Student: The target is a DNA-directed DNA polymerase from Mycolicibacterium, possibly one domain of it: MLAKGGGDSEVSSEPWIPRSRSHVVTFAQDLTERAEMDDAIRQLTRQTLDEVVEQGRIVTRVAVTVRTSTFYTRTKIRKLGSPSTDAGLITETALAVFDQFELDRPIRLLGVRLELSMDDVPSAEPVTTHQ
The starting binder is an antibody Fv, with VH residues prefixed H:, VL residues prefixed L:, and each chain numbered straight through: VH: EVQLQQSGPELVKPGASVKISCKASGYTFTDTDMNWMKQSPEKSLEWIGEIDPESGDTTDNQKFKAKATLTVDKSSSTAYMQLKSLTSEDSAVYYCARGQGDYWGQGTSVTVSS VL: DIVLTQSPASLAVSLGQRATISCRASESDGEDDENQIQWYQQKPGQPPKVLIYAPVFLESGVPARFSGSGSGTDFSLNIHPVEEDDIAMYFCQQSDDGSITFGGGTKLEIK

In silico complex, binder last:
Amino acid sequence: MLAKGGGDSEVSSEPWIPRSRSHVVTFAQDLTERAEMDDAIRQLTRQTLDEVVEQGRIVTRVAVTVRTSTFYTRTKIRKLGSPSTDAGLITETALAVFDQFELDRPIRLLGVRLELSMDDVPSAEPVTTHQ
Amino acid sequence: EVQLQQSGPELVKPGASVKISCKASGYTFTDTDMNWMKQSPEKSLEWIGEIDPESGDTTDNQKFKAKATLTVDKSSSTAYMQLKSLTSEDSAVYYCARGQGDYWGQGTSVTVSS
Amino acid sequence: DIVLTQSPASLAVSLGQRATISCRASESDGEDDENQIQWYQQKPGQPPKVLIYAPVFLESGVPARFSGSGSGTDFSLNIHPVEEDDIAMYFCQQSDDGSITFGGGTKLEIK
């Protein structure tokens, strides 16, 4: 008796809908200057947010991950007042989250994670436009 | 390259004590706490406690407070766990793990049999 | 202390399909703190090996078919597509508040 290939009703594979987007950078030399750390957070946030917007998604929480030169890794997170794609607000939030860390050691890795609203319906296929 | 090298297997009788060592290399020993875990034959994992290798201060899981004593030797970059008054329920694999568990030792099997 | 409830205890998945393992924390710090969840793979005779940290980031050398998600009290490990090399025990771990707690583990089998 043959199993029917392509039976749609037997799928354990559901369409994957990401709950977050994130980017991380490990520095060739551990960072010691706050200004460089802040610039990295801004760049990671912009990179991550551009991907979120491209996929028609909306941000609900902003998380920052720090790994020290001693490999101690910690994540802090903050919920936005309302879901948003506002670059200024989200970047300000990422920097505010980063400010909560007590940095007493060089920084080996910084990461930014933007959590996404799961209330979104799948977006219509994007029209190719340059912005 | 981070390594945590544990001492070898122990086969002991009930009531005995054992002392397990965990030698660290590839990082500064005093930078991160050392944690100890028990894995039962049924594979469940339990946290025993942690030690700050700089101060020697410990934070213990209350369940293991009377069973396990954690110490360090900073000069040899080695952490120790002594298990006392062993019973068959103490038969397990014991691990040291750095900090939040990013590196684990290879494990030390302790078998308590009469 | 936080209790981590991991489910299922055992999971059999066909090659190429998706495996999803759940880890639920008994409480959240609430406000702006994140439960520090990690995921481990443990093959027989070996110590646990970190797969995912900061619940979404892959540890170096971990294949991209592994992914983590979640925040607050609900976290998951996802494996897609499942391969034979993935037969192992999987654990979640939380390390907030100066203590360490593990989920009960999930055995992944291929079928």
């Amino acid at each position: 008796m043959l199993a029917k290939g392509g039976g749609d009703s037997e799928v354990s594979s559901e369409p994957w809908i990401p709950r977050s987007r994130s980017h991380v950078v490990t520095f060739a030399q551990d960072l010691t200057e706050r200004a460089e750390m802040d610039d990295a957070i801004r760049q990671l946030t912009r990179q991550t947010l551009d991907e979120v917007v491209e996929q028609g998604r909306i941000v609900t929480r902003v998380a920052v991950t720090v790994r020290t030169s001693t490999f101690y890794t910690r994540t802090k997170i903050r919920k936005l007042g309302s879901p948003s794609t506002d670059a200024g607000l989200i970047t300000e939030t990422a920097l505010a989250v980063f400010d909560q860390f007590e940095l007493d050691r060089p920084i080996r890795l910084l990461g930014v994670r933007l959590e996404l609203s799961m209330d979104d319906v799948p977006s219509a296929e994007p029209v190719t436009t340059h912005q | 390259e981070v390594q945590l090298q544990q001492s070898g297997p122990e086969l002991v009788k009930p009531g005995a004590s054992v002392k397990i060592s965990c030698k660290a290399s590839g990082y500064t020993f005093t930078d991160t706490d050392m944690n100890w875990m028990k894995q039962s034959p049924e594979k469940s994992l339990e946290w025993i406690g942690e030690i700050d290798p700089e101060s020697g201060d410990t934070t213990d899981n209350q369940k293991f407070k009377a069973k396990a004593t954690l110490t360090v030797d900073k000069s040899s970059s080695t952490a120790y766990m002594q298990l006392k008054s062993l019973t068959s329920e103490d038969s397990a694999v014991y691990y040291c793990a750095r900090g939040q568990g990013d590196y684990w030792g290879q494990g030390t099997s302790v078998t308590v049999s009469s | 202390d936080i209790v981590l409830t991991q489910s299922p205890a055992s999971l059999a998945v066909s090659l190429g399909q998706r495996a999803t393992i759940s880890c639920r924390a008994s409480e959240s710090d609430g406000e702006d703190d994140e439960n520090q969840i990690q995921w481990y793979q443990q093959k027989p005779g070996q110590p646990p090996k970190v797969l995912i940290y900061a619940p979404v980031f892959l540890e170096s050398g971990v294949p991209a078919r592994f992914s983590g998600s979640g925040s607050g009290t609900d976290f998951s490990l996802n494996i897609h597509p499942v391969e034979e090399d993935d037969i192992a025990m999987y654990f979640c771990q939380q390390s907030d508040d100066g203590s360490i707690t593990f989920g009960g583990g999930t055995k992944l089998e291929i079928k």
Every structure here is modelled, and every effect on binding is a computed call drawn from how a structure prediction model scored the interface, not a measurement.

Student: Start with L:D33Y/L:V56W/L:F57Y, one substitution in CDR-L1 and two in CDR-L2. All three bring in larger side chains. What happens?

Tutor: The mutant is predicted to bind worse than the starting design, so the template stays as it was. L:F57 sits against target S22, H23, V24, T65 and G111; as tyrosine it keeps only V24 and T65. L:W56 still covers target R113, as valine did, and L:Y33 gains a contact with target K76. Elsewhere, L:E34 loses its salt bridge to target R113. Losing that pairing of opposite charges may be part of the cost, though no single substitution can be blamed.

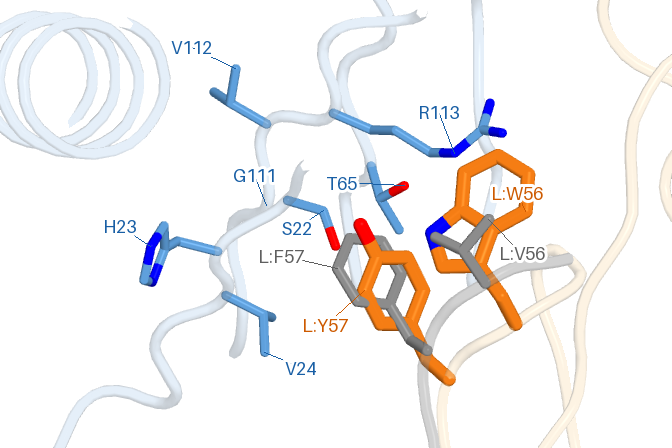
L:F57Y and L:V56W in close-up, with old side chains gray, new ones orange, and target residues S22, H23, V24, T65, G111, V112 and R113 blue. These views use one predicted model apiece and draw its polar contacts as dashes; the text follows the consensus of the predictions, so the two can differ.

Student: Next, H:R98W/H:Q100L in CDR-H3 with L:E59W in CDR-L2. Polar or charged residues give way to hydrophobic ones. Does that suit this surface?

Tutor: Predicted affinity is far lower, and the template is unchanged. In the template, H:R98 lies against target F71, H:Q100 touches target Y72 and its side chain hydrogen-bonds to the backbone of T73, and L:E59 forms a salt bridge with target R67. The model finds no dependable placement for the mutant, so its new contacts can't be read. One likely factor is that leucine and tryptophan cannot replace the lost polar and charged partnerships.

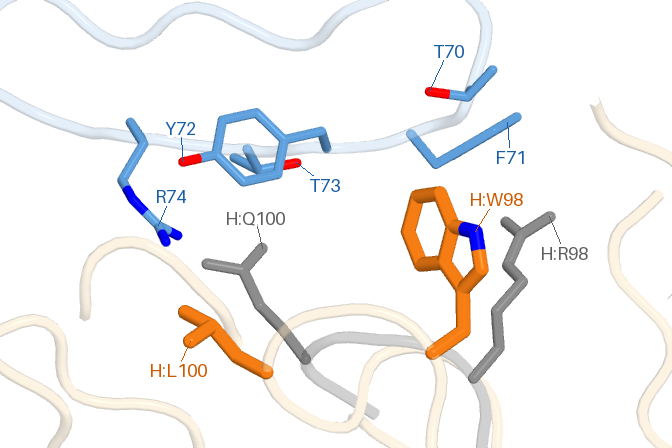
H:R98W and H:Q100L near target residues T70, F71, Y72, T73 and R74.

Student: Then L:D32G/L:F57N, which trims one residue in CDR-L1 and swaps a ring for a small amide in CDR-L2?

Tutor: This one comes out behind in the prediction, so it is not carried forward. L:D32 meets target I77 through a backbone-to-backbone hydrogen bond, which glycine could in principle still make. L:F57 is the broad hydrophobic contact with S22, H23, V24, T65 and G111, and asparagine is too small and polar to fill that role well. That is an inference, since the mutant's own pose is unreliable and the two changes came together.

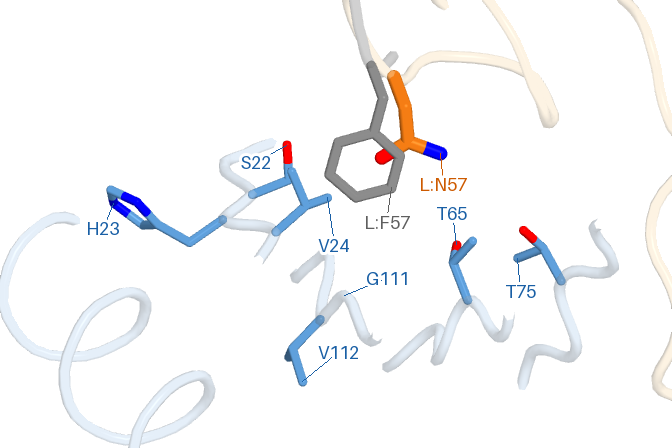
L:F57N with target residues S22, H23, V24, T65, T75, G111 and V112.

Student: What about H:D31N in CDR-H1, H:D102N in CDR-H3 and L:Y53K in the light-chain framework? Two acids become neutral and a tyrosine becomes a lysine.

Tutor: The mutant falls far behind the template in the prediction, and the template stands. H:D31 rests on target T70, H:D102 only grazes F71, and L:Y53 covers target R67 and T73. The mutant has no trustworthy pose. Lysine would bring positive charge towards R67, which is already positive, so repulsion is a reasonable suspect, but the trial doesn't separate it from the two aspartate changes.

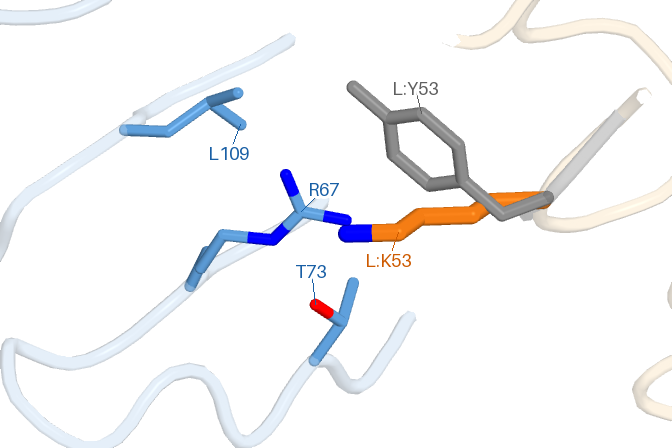
L:Y53K, with the mutant laid onto the earlier design's pose, beside target residues R67, T73 and L109.

Student: Now L:D32E/L:V56R. The first keeps its charge and adds length; the second puts an arginine in CDR-L2. Is that gentler?

Tutor: No, it is predicted to bind much worse, and the template stays. L:D32 holds target I77 backbone to backbone, while L:V56 sits against target R113. The model doesn't place the mutant with any confidence. Arginine at 56 would face another arginine, so like charges probably count against it; how much the longer acid at 32 contributes is unknown.

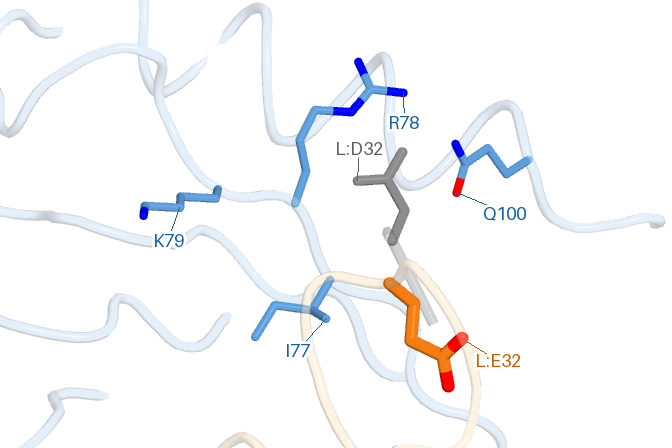
L:D32E, with the mutant laid onto the earlier design's pose, near target residues I77, R78, K79 and Q100.

Student: Consider H:R98K/H:D102R in CDR-H3 plus L:P55V in CDR-L2. Lysine at least preserves the charge at 98.

Tutor: Even so, predicted affinity drops steeply, and nothing is carried forward. H:R98 lies on target F71, H:D102 lightly touches the same ring, and L:P55 just reaches R113. With no reliable pose for the mutant, the contacts don't show which change does the damage. Keeping a positive charge at 98 is clearly not enough to rescue this combination.

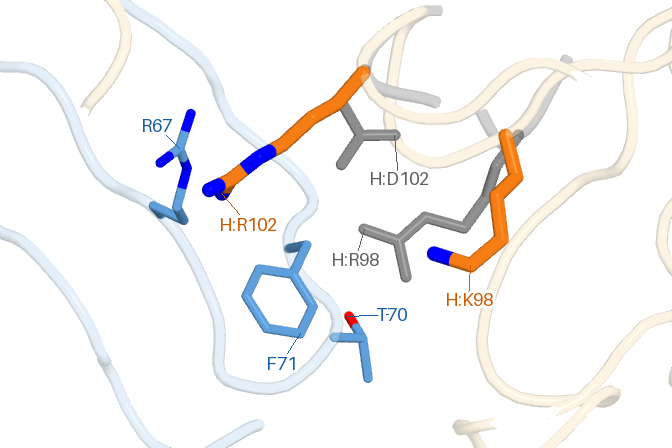
H:D102R and H:R98K, with the mutant laid onto the earlier design's pose, around target residues R67, T70 and F71.

Student: Try H:D33P in CDR-H1 with L:Q36N in CDR-L1. One removes a charge, the other shortens an amide.

Tutor: This mutant comes out ahead in the prediction and becomes the new template. H:D33 had no steady contact, and H:P33 now lightly touches target Y72. L:Q36 had leaned on target R74 and hydrogen-bonded to the backbone of T75; L:N36 instead hydrogen-bonds to the backbone of T73. The shorter amide probably suits the slightly shifted pose, but the credit can't be divided between the two substitutions.

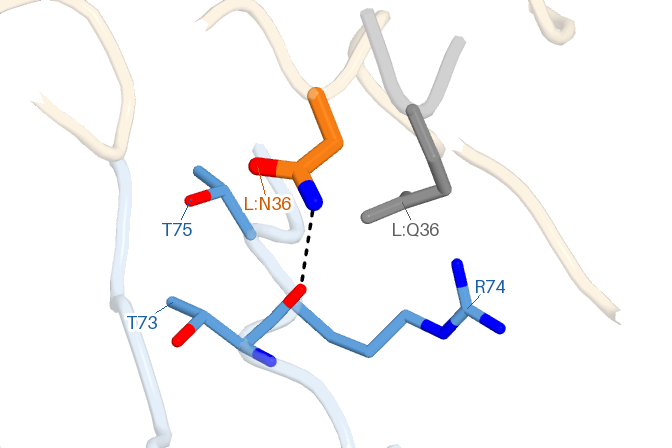
L:Q36N beside target residues T73, R74 and T75.

Student: From that template, L:N36A/L:Y53I removes an amide and an aromatic ring. Can the light chain spare them?

Tutor: Not together: the mutant is predicted to bind far worse, and the template holds. L:A36 loses the hydrogen bond to the backbone of target T73, which a methyl group cannot make. L:Y53 had covered target R67 and L109; L:I53 reaches T73 instead. L:E34 also loses a backbone hydrogen bond with T75. L:E59 regains a salt bridge with R67, yet that doesn't offset the rest.

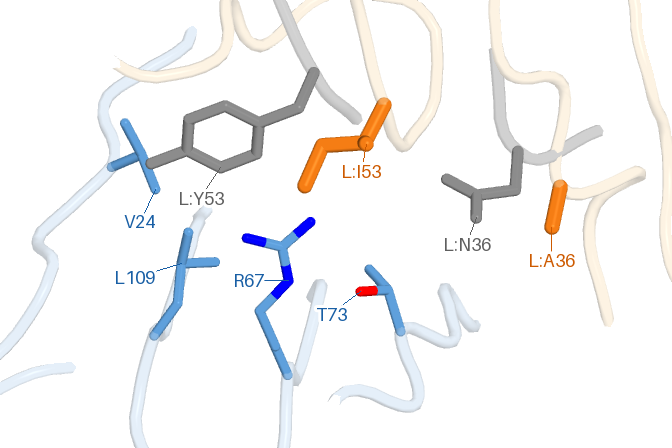
L:Y53I and L:N36A with target residues V24, R67, T73 and L109.

Student: L:D33E/L:F57Y looks conservative, with an acid for an acid and a ring for a ring. Is it?

Tutor: It is essentially level with the template, which is kept. L:D33 has a salt bridge with target K76 in this template, and L:E33 pairs with both R74 and K76, plausibly because it is longer. L:Y57 gives up H23 and G111 but keeps S22, V24 and T65, and gains a hydrogen bond to the backbone of V112. Gains and losses seem to balance.

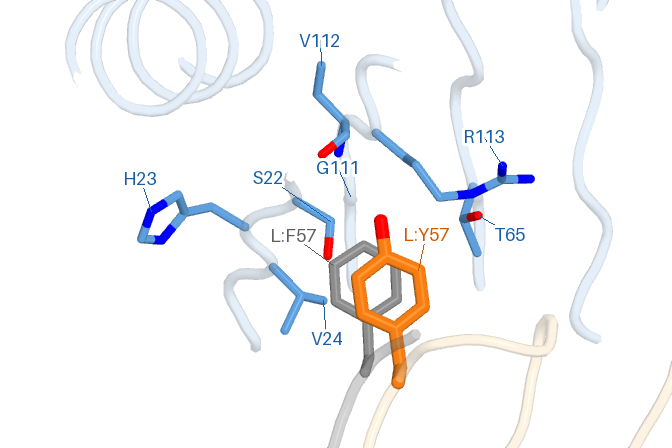
L:F57Y near target residues S22, H23, V24, T65, G111, V112 and R113.

Student: Suppose CDR-L1 changes more boldly, with L:D32Y/L:D33K/L:N36L?

Tutor: That comes out behind in the prediction, and the template remains. L:Y32 keeps the backbone hydrogen bond with target I77 and adds contacts with R78, V97 and Q100. L:K33, however, loses the salt bridge to K76, as expected when a lysine faces a lysine. L:L36 loses its hydrogen bond to T73 and only skims its neighbors. New contacts at 32 don't make up for the whole set of changes.

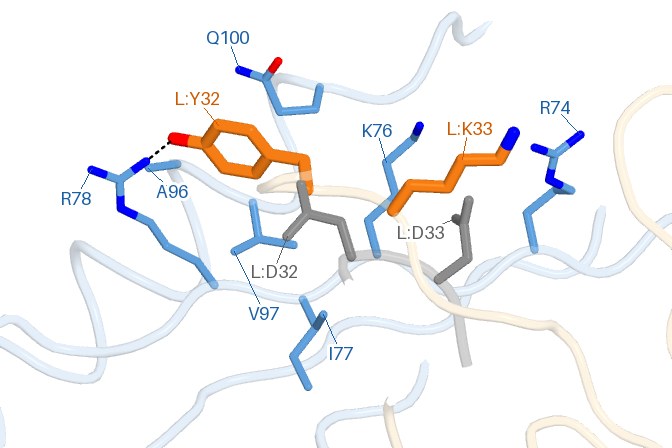
L:D32Y and L:D33K beside target residues R74, K76, I77, R78, A96, V97 and Q100.

Student: How does L:E31Y/L:F57N/L:D97L fare, with one substitution in each light-chain CDR?

Tutor: Its predicted affinity is lower, so the template is unchanged. L:N57 retains only faint contact with target V24 and T65. L:L97 loses the salt bridge that L:D97 makes with target R74, since leucine carries no charge. L:E31 had little contact, and L:Y31 has none that lasts. L:D32 picks up a salt bridge with R78, but the mutant still trails.

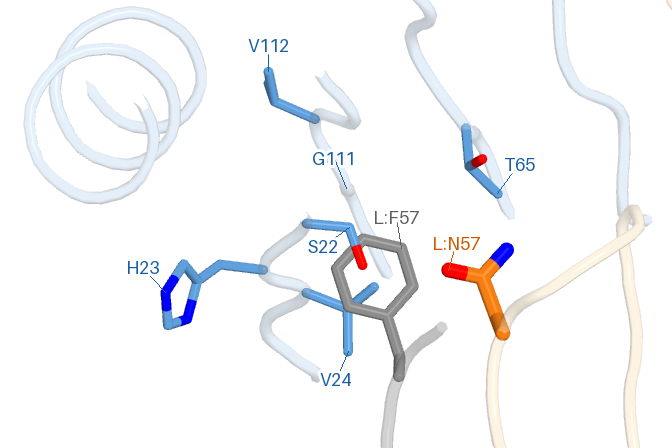
L:F57N with target residues S22, H23, V24, T65, G111 and V112.

Student: L:N36A returns, now with L:S95M in CDR-L3. Could a methionine pay for the missing amide?

Tutor: The prediction says no: this mutant binds worse than the template, which stays. L:M95 does gain contact with target Y72, where serine had none. L:A36 merely brushes T73, without the hydrogen bond. Alanine's inability to form it is the likeliest reason, although the methionine may carry a cost of its own.

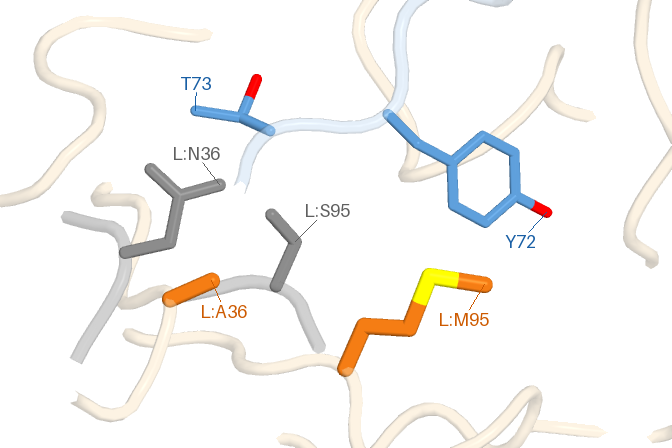
L:N36A and L:S95M near target residues Y72 and T73.

Student: And H:N35Y in CDR-H1 with L:F57D in CDR-L2?

Tutor: It is predicted to bind far worse, leaving the template in place. H:N35 has no steady target contact, while L:F57 spans S22, H23, V24, T65 and G111. The mutant's pose can't be trusted. A small charged acid is a poor stand-in for a hydrophobic ring, which probably matters here, but the bulky tyrosine at H:35 could also contribute.

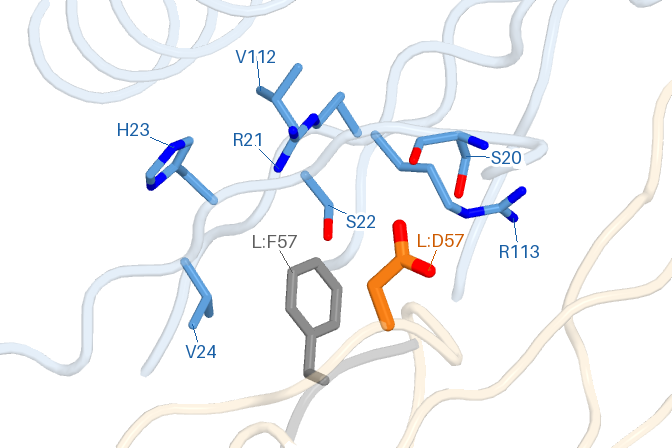
L:F57D, with the mutant laid onto the earlier design's pose, near target residues S20, R21, S22, H23, V24, V112 and R113.

Student: H:T32I/L:N35L makes two polar CDR1 positions hydrophobic. What does the model make of it?

Tutor: The mutant comes out ahead and is the new template. H:T32 hydrogen-bonds to the backbone of target T70; H:I32 trades that for contact with T70 and F71. Isoleucine's greasy side chain plausibly suits the F71 ring. L:35 touches nothing steadily before or after, so its share is unclear. The gain comes despite losing the L:N36 hydrogen bond to T73 in the shifted pose.

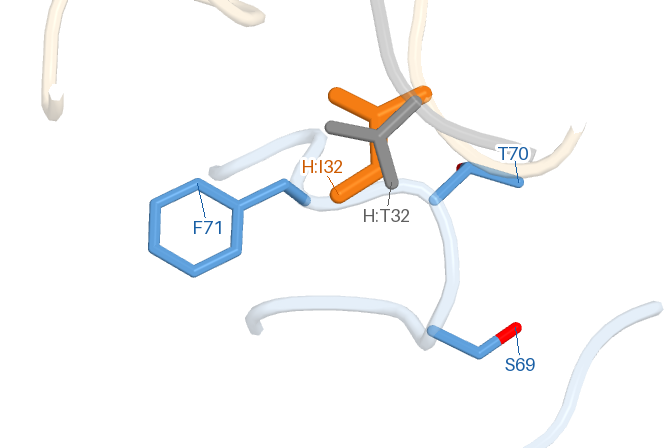
H:T32I beside target residues S69, T70 and F71.

Student: On this template, L:V56K/L:F57V alters two neighbors in CDR-L2. Valine is at least hydrophobic.

Tutor: Still, the mutant lands far behind in the prediction and is dropped. L:V57 reaches only target V24, probably because it is too small to span what phenylalanine covers. L:K56 forms a salt bridge with target E115 but sits close to the like-charged R113. L:N36 regains its hydrogen bond to T73, while L:D33 loses its salt bridge with R74. The new polar contacts don't rescue the pair.

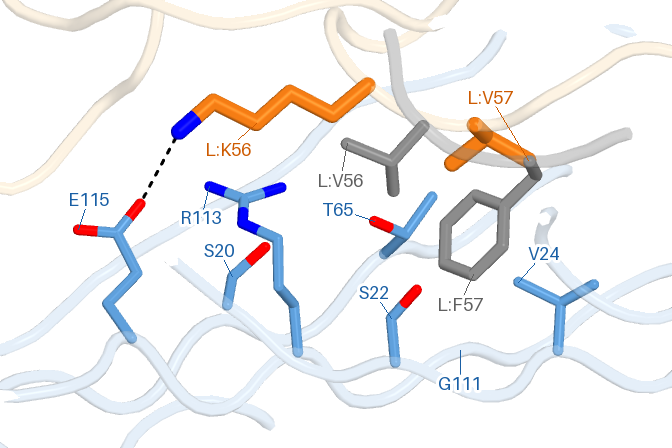
L:F57V and L:V56K around target residues S20, S22, V24, T65, G111, R113 and E115.

Student: What about H:Q100E in CDR-H3 with L:G98D/L:I100Y in CDR-L3?

Tutor: This mutant is predicted to bind better, and it replaces the template. H:Q100 already hydrogen-bonds to target T73. H:E100 keeps those bonds, touches Y72, and adds a salt bridge with R74, a natural match of opposite charges. H:P33 and H:E50 now engage Y72, and L:N36 bonds to T73 again. Neither L:98 nor L:100 contacts the target, so their contribution can't be read from the interface.

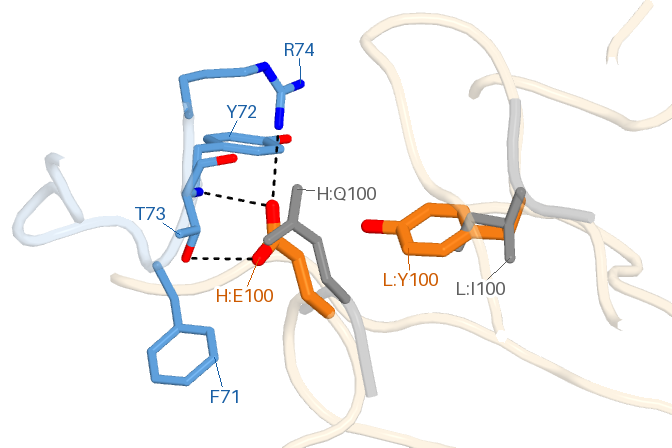
H:Q100E and L:I100Y with target residues F71, Y72, T73 and R74.

Student: Which design is best overall, and how does it differ from the start?

Tutor: It is this last template, carrying H:T32I, H:D33P, H:Q100E, L:N35L, L:Q36N, L:G98D and L:I100Y. Its predicted affinity is far higher than the starting design's, and its modelled interface is confident.
Final design: VH: EVQLQQSGPELVKPGASVKISCKASGYTFTDIPMNWMKQSPEKSLEWIGEIDPESGDTTDNQKFKAKATLTVDKSSSTAYMQLKSLTSEDSAVYYCARGEGDYWGQGTSVTVSS VL: DIVLTQSPASLAVSLGQRATISCRASESDGEDDELNIQWYQQKPGQPPKVLIYAPVFLESGVPARFSGSGSGTDFSLNIHPVEEDDIAMYFCQQSDDDSYTFGGGTKLEIK

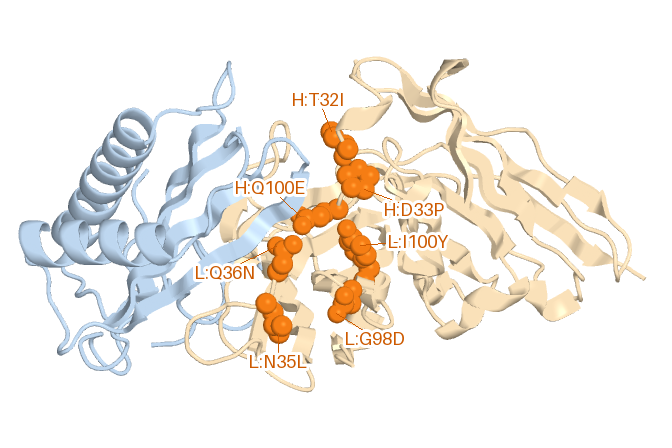
The whole final complex, target pale blue and binder pale orange, with side chains that differ from the start shown as orange spheres.

Student: So what does this target want from a binder?

Tutor: The predictions favor a large aromatic ring at L:57, set against target S22, H23, V24, T65 and G111. Asparagine, aspartate and valine all sat in losing mutants, while tyrosine drew level once, alongside L:D33E. They also favor tyrosine at L:53, over target R67 and L109; lysine and isoleucine there went with large losses, though never alone.

The target's positive residues call for acids: L:D33 near K76, L:E34 near R113, and L:D97 and H:E100 near R74. Avoid lysine at L:33 and added positive charge at L:56, beside R113; valine serves there. At L:36, a short amide that can reach the T73 backbone looks better than alanine or leucine. On the heavy chain, a hydrophobic residue at H:32 suits F71, and proline at H:33 sits well by Y72. H:R98 and H:D102 are best left alone, since every mutant changing them fell far behind.

Most substitutions came in groups, so these are leanings rather than proofs, and whether the final design really binds remains unknown.